# A nanobody against a mycobacterial DUF2188 protein

The target was a DUF2188 domain-containing protein from Mycobacteriaceae: MTTKWDVVVIEPTDPGITKPSDEELQATTIDGADEADARQIYADRLRATENRPHTAVQLRCEGRIIEHWPPR

The starting binder was a 118-residue nanobody, numbered here sequentially along its chain: QVQLVESGGGLVQAGGSLRLSCAASGSVGRIIDVGWYRQAPGKQRDFLAVINRGGGANYADSVKGRFTISRDNAKNTAYLQMNSLKVEDTAVYYCAALIDNGDLQVYWGQGTQVTVSS

Predicted structure:
Amino acid sequence: MTTKWDVVVIEPTDPGITKPSDEELQATTIDGADEADARQIYADRLRATENRPHTAVQLRCEGRIIEHWPPR
Amino acid sequence: QVQLVESGGGLVQAGGSLRLSCAASGSVGRIIDVGWYRQAPGKQRDFLAVINRGGGANYADSVKGRFTISRDNAKNTAYLQMNSLKVEDTAVYYCAALIDNGDLQVYWGQGTQVTVSS
């Protein structure tokens, strides 16, 4: 069986929302082909947060959070 | 290498204000996001605020309206303006920054003590 790696991006449903509630956030899962691909996706999405307020990004392995920004 | 150093902590009376600074030095490169956290003894670390490079900010409900995060990209420094301080704000305050200096990493400061007296 192949280990599943993915990235979750949590962001406002409407990019014009300046102070989203929890109901105004959505999660998008981006599958990595393998660990290295998922880590590259994670890094790319982390860099994108510089212009995207209210965005969190998670790197996951088999549904477990391995890394995340902002830190908890 | 990159080092974050917090400053501006100290003793203040309830109702007072403090401004914390988080200065990055070394091979800084590009600071993507900066966040502020605090931890009181025996408690979990609390998220307070985060600011992106474009100036967009997000706050924990517990500090909205009292705390303001800002940054000066030319100085590689972020600030936390804390107003209307309460005894319950007593904690060690930390900054964390997502930094791309050829390698994308999170850096933490060593912390600065804030003590609010009644």
């Amino acid at each position: 069986m192949t280990t599943k790696w993915d990235v979750v991006v949590i962001e406002p449903t409407d990019p014009g929302i300046t102070k989203p509630s929890d109901e105004e956030l959505q999660a998008t899962t981006i599958d990595g082909a393998d660990e290295a691909d998922a880590r590259q996706i994670y890094a790319d999405r982390l860099r994108a947060t510089e212009n995207r307020p209210h965005t969190a990004v998670q790197l996951r392995c088999e549904g477990r959070i391995i890394e995340h920004w902002p830190p908890r | 290498q990159v080092q974050l150093v917090e400053s501006g902590g100290g003793l203040v009376q309830a109702g007072g204000s403090l401004r914390l600074s988080c200065a990055a030095s070394g091979s800084v490169g590009r600071i993507i996001d900066v966040g502020w956290y605090r931890q009181a003894p025996g408690k979990q670390r609390d998220f307070l605020a985060v600011i992106n490079r474009g100036g967009g900010a997000n706050y924990a409900d517990s500090v909205k309206g009292r705390f303001t995060i800002s940054r000066d990209n030319a100085k590689n420094t972020a600030y936390l303006q804390m107003n209307s301080l309460k005894v319950e704000d007593t904690a060690v305050y930390y900054c964390a920054a997502l930094i791309d200096n050829g390698d994308l990493q999170v850096y933490w400061g060593q912390g600065t003590q804030v003590t609010v007296s009644s």

The site on the target comprised a helical face (A43, L46, R47, T49, E50), the following loop (N51 to H54), the strand residue W69 and the tail (P70 to R72). All structures and outcomes here were computed, not measured. Each variant was built from, and compared with, the best design so far, called the reference.

## The helix and its adjoining loop

The first variant combined D33->N, G56->A and D100->E. Binder D33 in CDR1 had hydrogen-bonded to target T49 and W69, G56 in CDR2 had grazed target P53, and D100 in CDR3 had formed a salt bridge with target R47. With these substitutions in place, predicted binding was weaker than for the reference. The complex could not be modelled reliably, and no single substitution could be blamed.

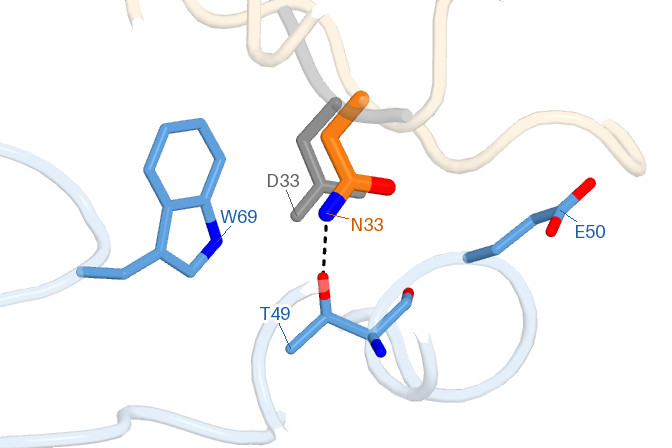
Binder D33->N beside target T49, E50 and W69, with the old side chain gray, the new one orange and the target's residues blue. In every panel, a dashed line is a polar contact in that particular model; only those that persist from model to model count as bonds in the text.

G56->E put a charged side chain on the binder glycine at the edge of target P53. Computed binding came out far weaker, with no dependable placement on the target. Glycine may have suited this CDR2 position because it takes little room and permits unusual backbone angles.

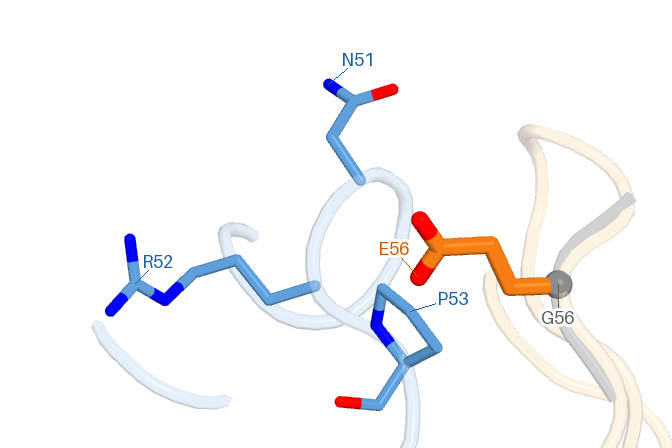
Binder G56->E near target N51, R52 and P53, with the variant laid onto the earlier design's pose.

The next variant joined N52->V and G54->K in CDR2 with D103->P in CDR3. Binder N52 and G54 had both hydrogen-bonded to the backbone of target E50, while D103 had made no lasting contact. Incorporating the three was predicted to boost affinity, and this variant became the reference. V52 lay against target E50, N51 and P53, and K54 kept its backbone bond while adding packing on E50 and N51. P103 stayed clear of the target, but binder G102 gained a backbone hydrogen bond to target R47. Fuller coverage of the target loop probably helped, although the credit could not be divided.

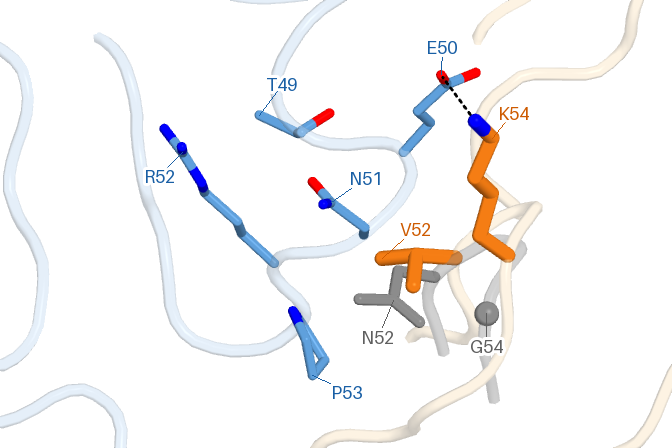
Binder N52->V and G54->K beside target T49, E50, N51, R52 and P53.

D100->Q replaced the binder's acidic partner for target R47 with a neutral amide. The substitution lowered predicted affinity sharply and left the binding geometry uncertain. Losing the charge pair probably contributed, with glutamine offering little in exchange.

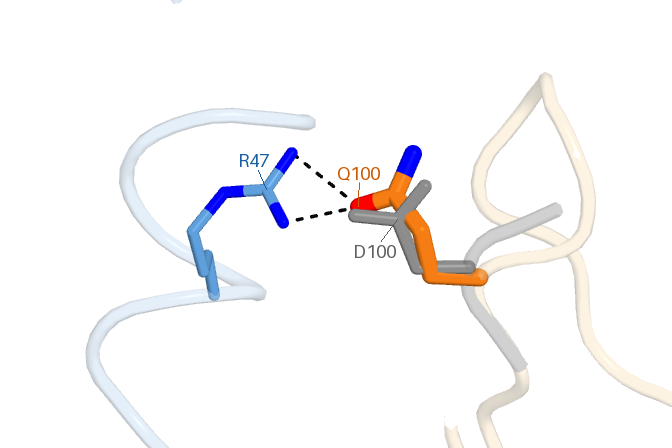
Binder D100->Q beside target R47.

D33->A trimmed the binder side chain that had hydrogen-bonded to target T49 and W69 and rested against the W69 ring. The prediction pointed to an affinity gain, and the substitution was carried into the reference. A33 still touched W69, while binder V52 gained packing on target T49 and binder D100 on target R47. Burying a carboxylate means stripping away its water, and the two hydrogen bonds may not have repaid that cost.

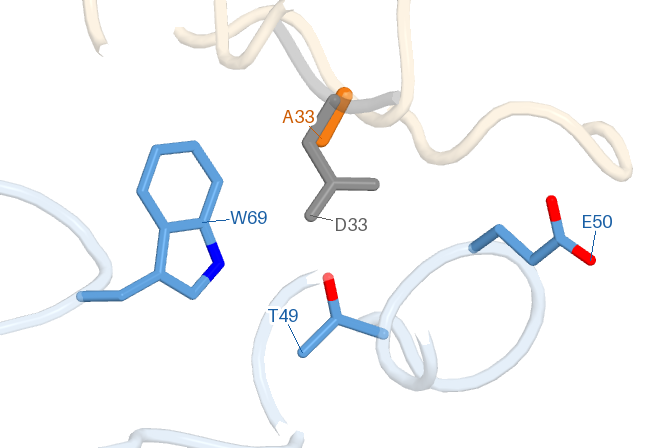
Binder D33->A beside target T49, E50 and W69.

N58->W enlarged a CDR2 residue that had lain against target P53 and H54 and hydrogen-bonded to H54. The modelled interface was less favorable than that of the reference. W58 still contacted both residues but lost the hydrogen bond, suggesting that ring surface was a poor trade for a small polar partner.

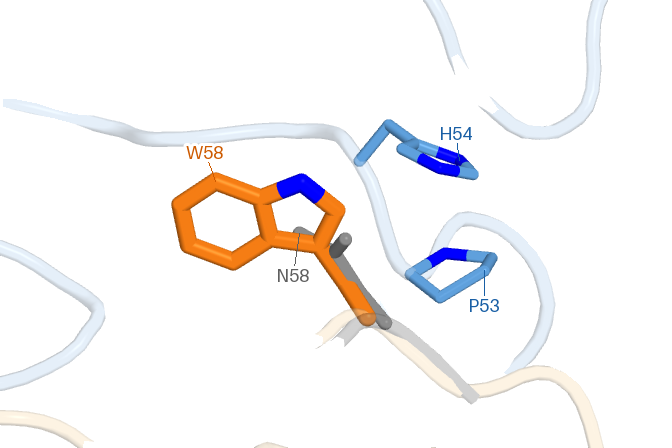
Binder N58->W beside target P53 and H54.

R30->H, V50->F and L104->M were tested together. In the reference, binder R30 had only brushed target E50, V50 had skirted target P53 and W69, and L104 had rested on target A43, L46 and R47. With all three in place, predicted binding was much weaker. H30 hydrogen-bonded to target E50, F50 reached target P53 and P70, and M104 kept the leucine's partners. However, binder N58 lost its packing on P53 and its bond to H54. The phenyl ring may have crowded that region, but its effect was not isolated.

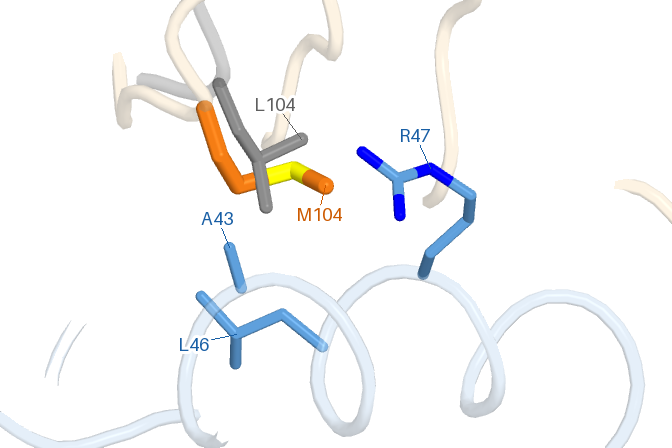
Binder L104->M beside target A43, L46 and R47.

## The contacts around target E50 and R47

V52->N restored the original residue where the binder's valine had touched target T49, E50, N51 and P53. Computed binding came out far weaker than for the reference. N52 hydrogen-bonded to the backbone of T49 and E50 but packed only against E50. Binder K54 and N58 also lost packing, on target E50 and P53 respectively. This single reversion suggested that a close nonpolar fit was worth more here than the added hydrogen bonds.

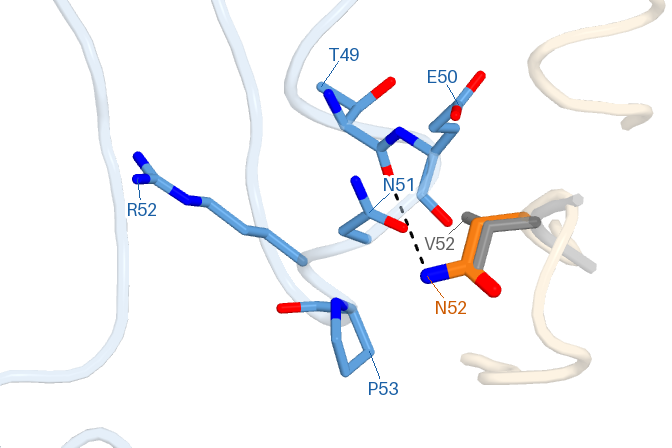
Binder V52->N beside target T49, E50, N51, R52 and P53.

V52->L lengthened the same binder side chain, which sat where the target helix meets the loop. Incorporating it was predicted to reduce affinity greatly, and no trustworthy arrangement of the complex emerged. Nonpolar character alone was apparently insufficient: the space seemed to suit valine's short, beta-branched shape.

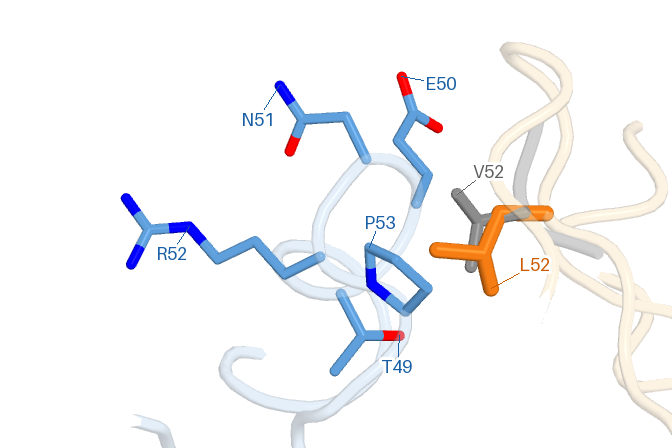
Binder V52->L beside target T49, E50, N51, R52 and P53.

D100->R reversed the charge of the binder residue that had packed and paired with target R47. This lowered predicted affinity steeply. R100 still touched R47, bringing two positive charges together, and the contacts of binder V52 with target T49 and binder G102 with R47 disappeared. Repulsion was the likely cause.

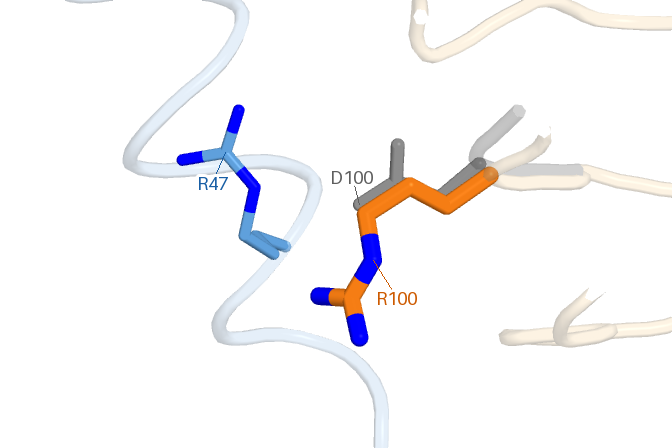
Binder D100->R beside target R47.

## The CDR2 edge near target P53 and H54

Another variant combined G56->Q, N58->Q and L98->F. Binder G56 had grazed target P53, N58 had engaged target P53 and H54, and L98 in CDR3 had lain against target L46 and W69. The prediction indicated a large affinity loss, and the binder could not be positioned with confidence. All three residues had grown, so crowding was plausible. The result agreed with a preference for glycine at 56 without singling out that position.

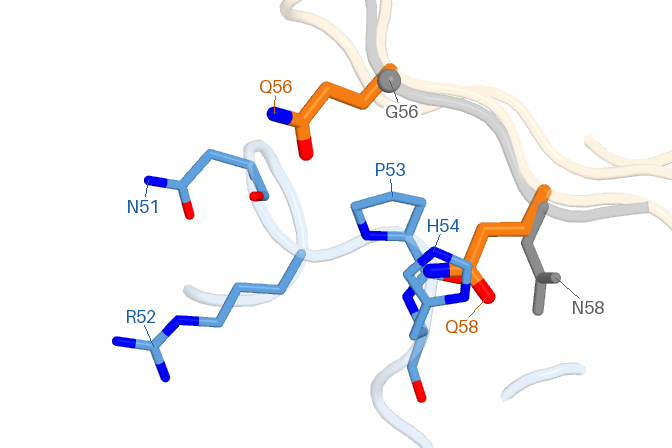
Binder N58->Q and G56->Q near target N51, R52, P53 and H54, with the variant laid onto the earlier design's pose.

N58->D exchanged an amide for a similarly sized carboxylate at the binder's contact with target P53 and H54. The modelled interface was about as favorable as that of the reference, which was retained. D58 no longer packed against P53 but kept both its packing and its hydrogen bond with H54. Either short polar residue seemed able to serve the histidine.

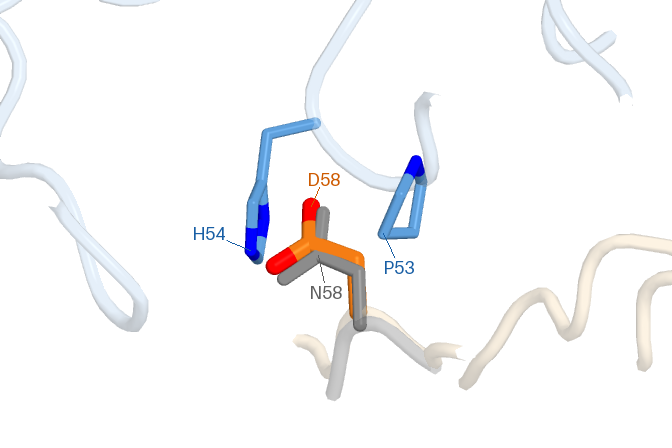
Binder N58->D beside target P53 and H54.

A57->G removed a binder methyl group at the fringe of target P53 and H54. With it in place, predicted binding was about the same, and the reference stood. G57 was equally peripheral, so the methyl had probably contributed little.

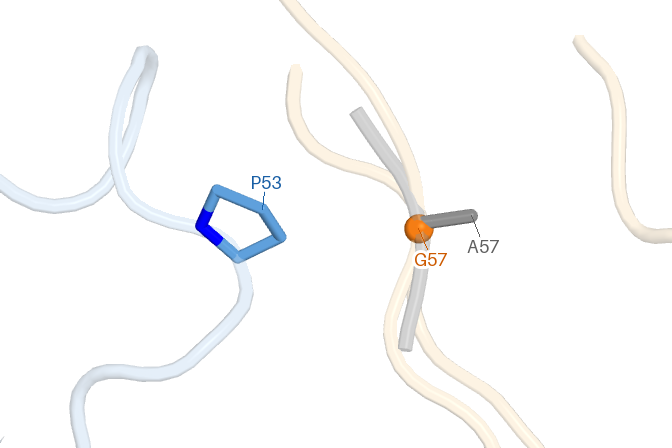
Binder A57->G near target P53.

## The helical face under the CDRs

K54->G, D100->L and L104->P came as a set. Binder K54 had contacted target E50 and N51, D100 had paired with target R47, and L104 had covered target A43, L46 and R47. Computed binding came out about equal to that of the reference, and the set was not adopted. G54 kept only the backbone bond, L100 lay against R47 without a salt bridge, and P104 retained all three helix partners. The charge pair was therefore dispensable in this combination, perhaps because nonpolar packing or another substitution compensated.

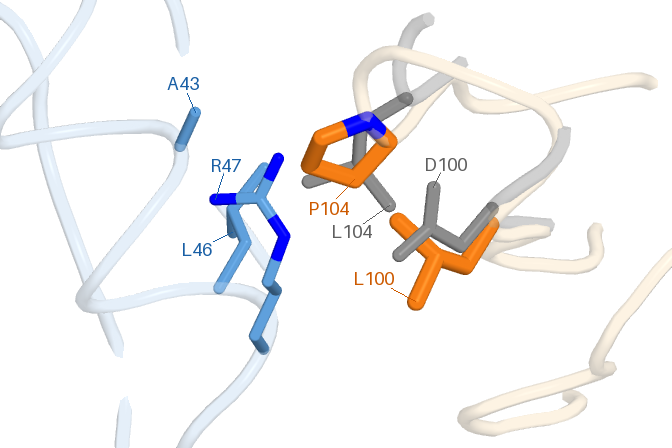
Binder L104->P and D100->L beside target A43, L46 and R47.

I32->F, A33->D and L104->I altered binder residues that had rested on target E50, on W69, and on A43, L46 and R47, respectively. Together they were predicted to reduce affinity severely. F32 reached target R47 as well as E50, D33 recovered its hydrogen bonds, I104 kept the helix contacts, and binder R53 gained a salt bridge to target E50. These contacts did not explain the loss. The returning aspartate was a suspect, given the earlier comparison with alanine, but was not tested alone here.

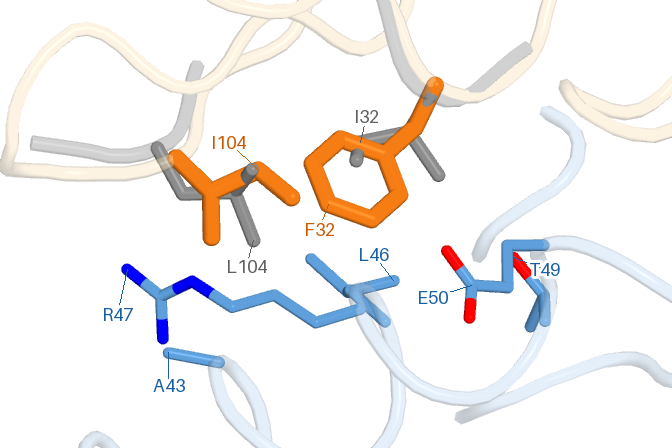
Binder L104->I and I32->F beside target A43, L46, R47, T49 and E50.

L104->P alone replaced the binder leucine lying across target A43, L46 and R47. It raised predicted affinity, and the variant became the reference. P104 kept those partners, binder I32 regained packing on target R47, and binder G102 lost its bond to R47. Following P103, a second proline may have stiffened CDR3 in a shape suited to the helix. The result also implied that K54->G and D100->L had jointly offset this benefit earlier.

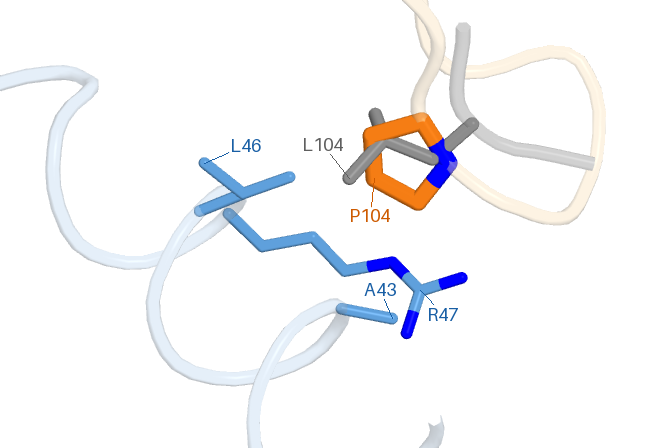
Binder L104->P beside target A43, L46 and R47.

## The whole interface

The best design carried D33->A, N52->V, G54->K, D103->P and L104->P: QVQLVESGGGLVQAGGSLRLSCAASGSVGRIIAVGWYRQAPGKQRDFLAVIVRKGGANYADSVKGRFTISRDNAKNTAYLQMNSLKVEDTAVYYCAALIDNGPPQVYWGQGTQVTVSS

Its complex was modelled with confidence, and its predicted binding was far stronger than that of the starting nanobody.

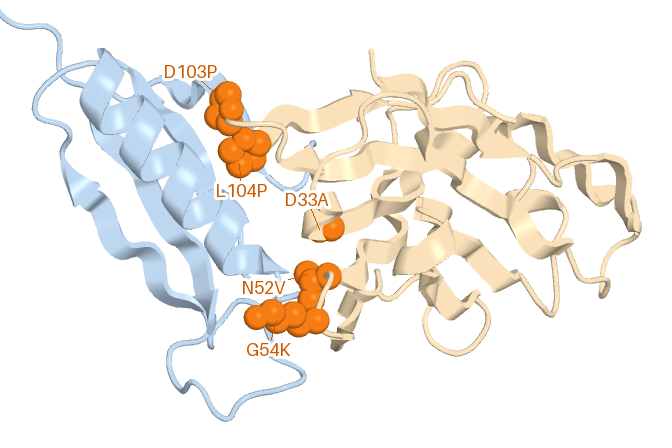
The final complex, with the target pale blue, the binder pale orange and side chains that differ from the start as orange spheres.

The predictions favored compact nonpolar side chains at three binder positions: alanine at 33 against target W69, valine at 52 against target E50, N51 and P53, and proline at 104 on the helix. Around these, they favored aspartate at 100 opposite target R47, asparagine or aspartate at 58 opposite target H54, and glycine at 56.

In the final model, binder R30 and K54 formed salt bridges with target E50, while binder R53 and K54 bonded to its backbone. Binder L98 and V106 covered target W69, and framework residues Y37, W108 and R45 held the target's tail. These contacts were not tested individually.

The predictions argued against aspartate at binder position 33, asparagine or leucine at 52, glutamate at 56, tryptophan at 58, and glutamine or arginine at 100. Overall, they favored close fit and compatible charge over added bulk or extra hydrogen bonds.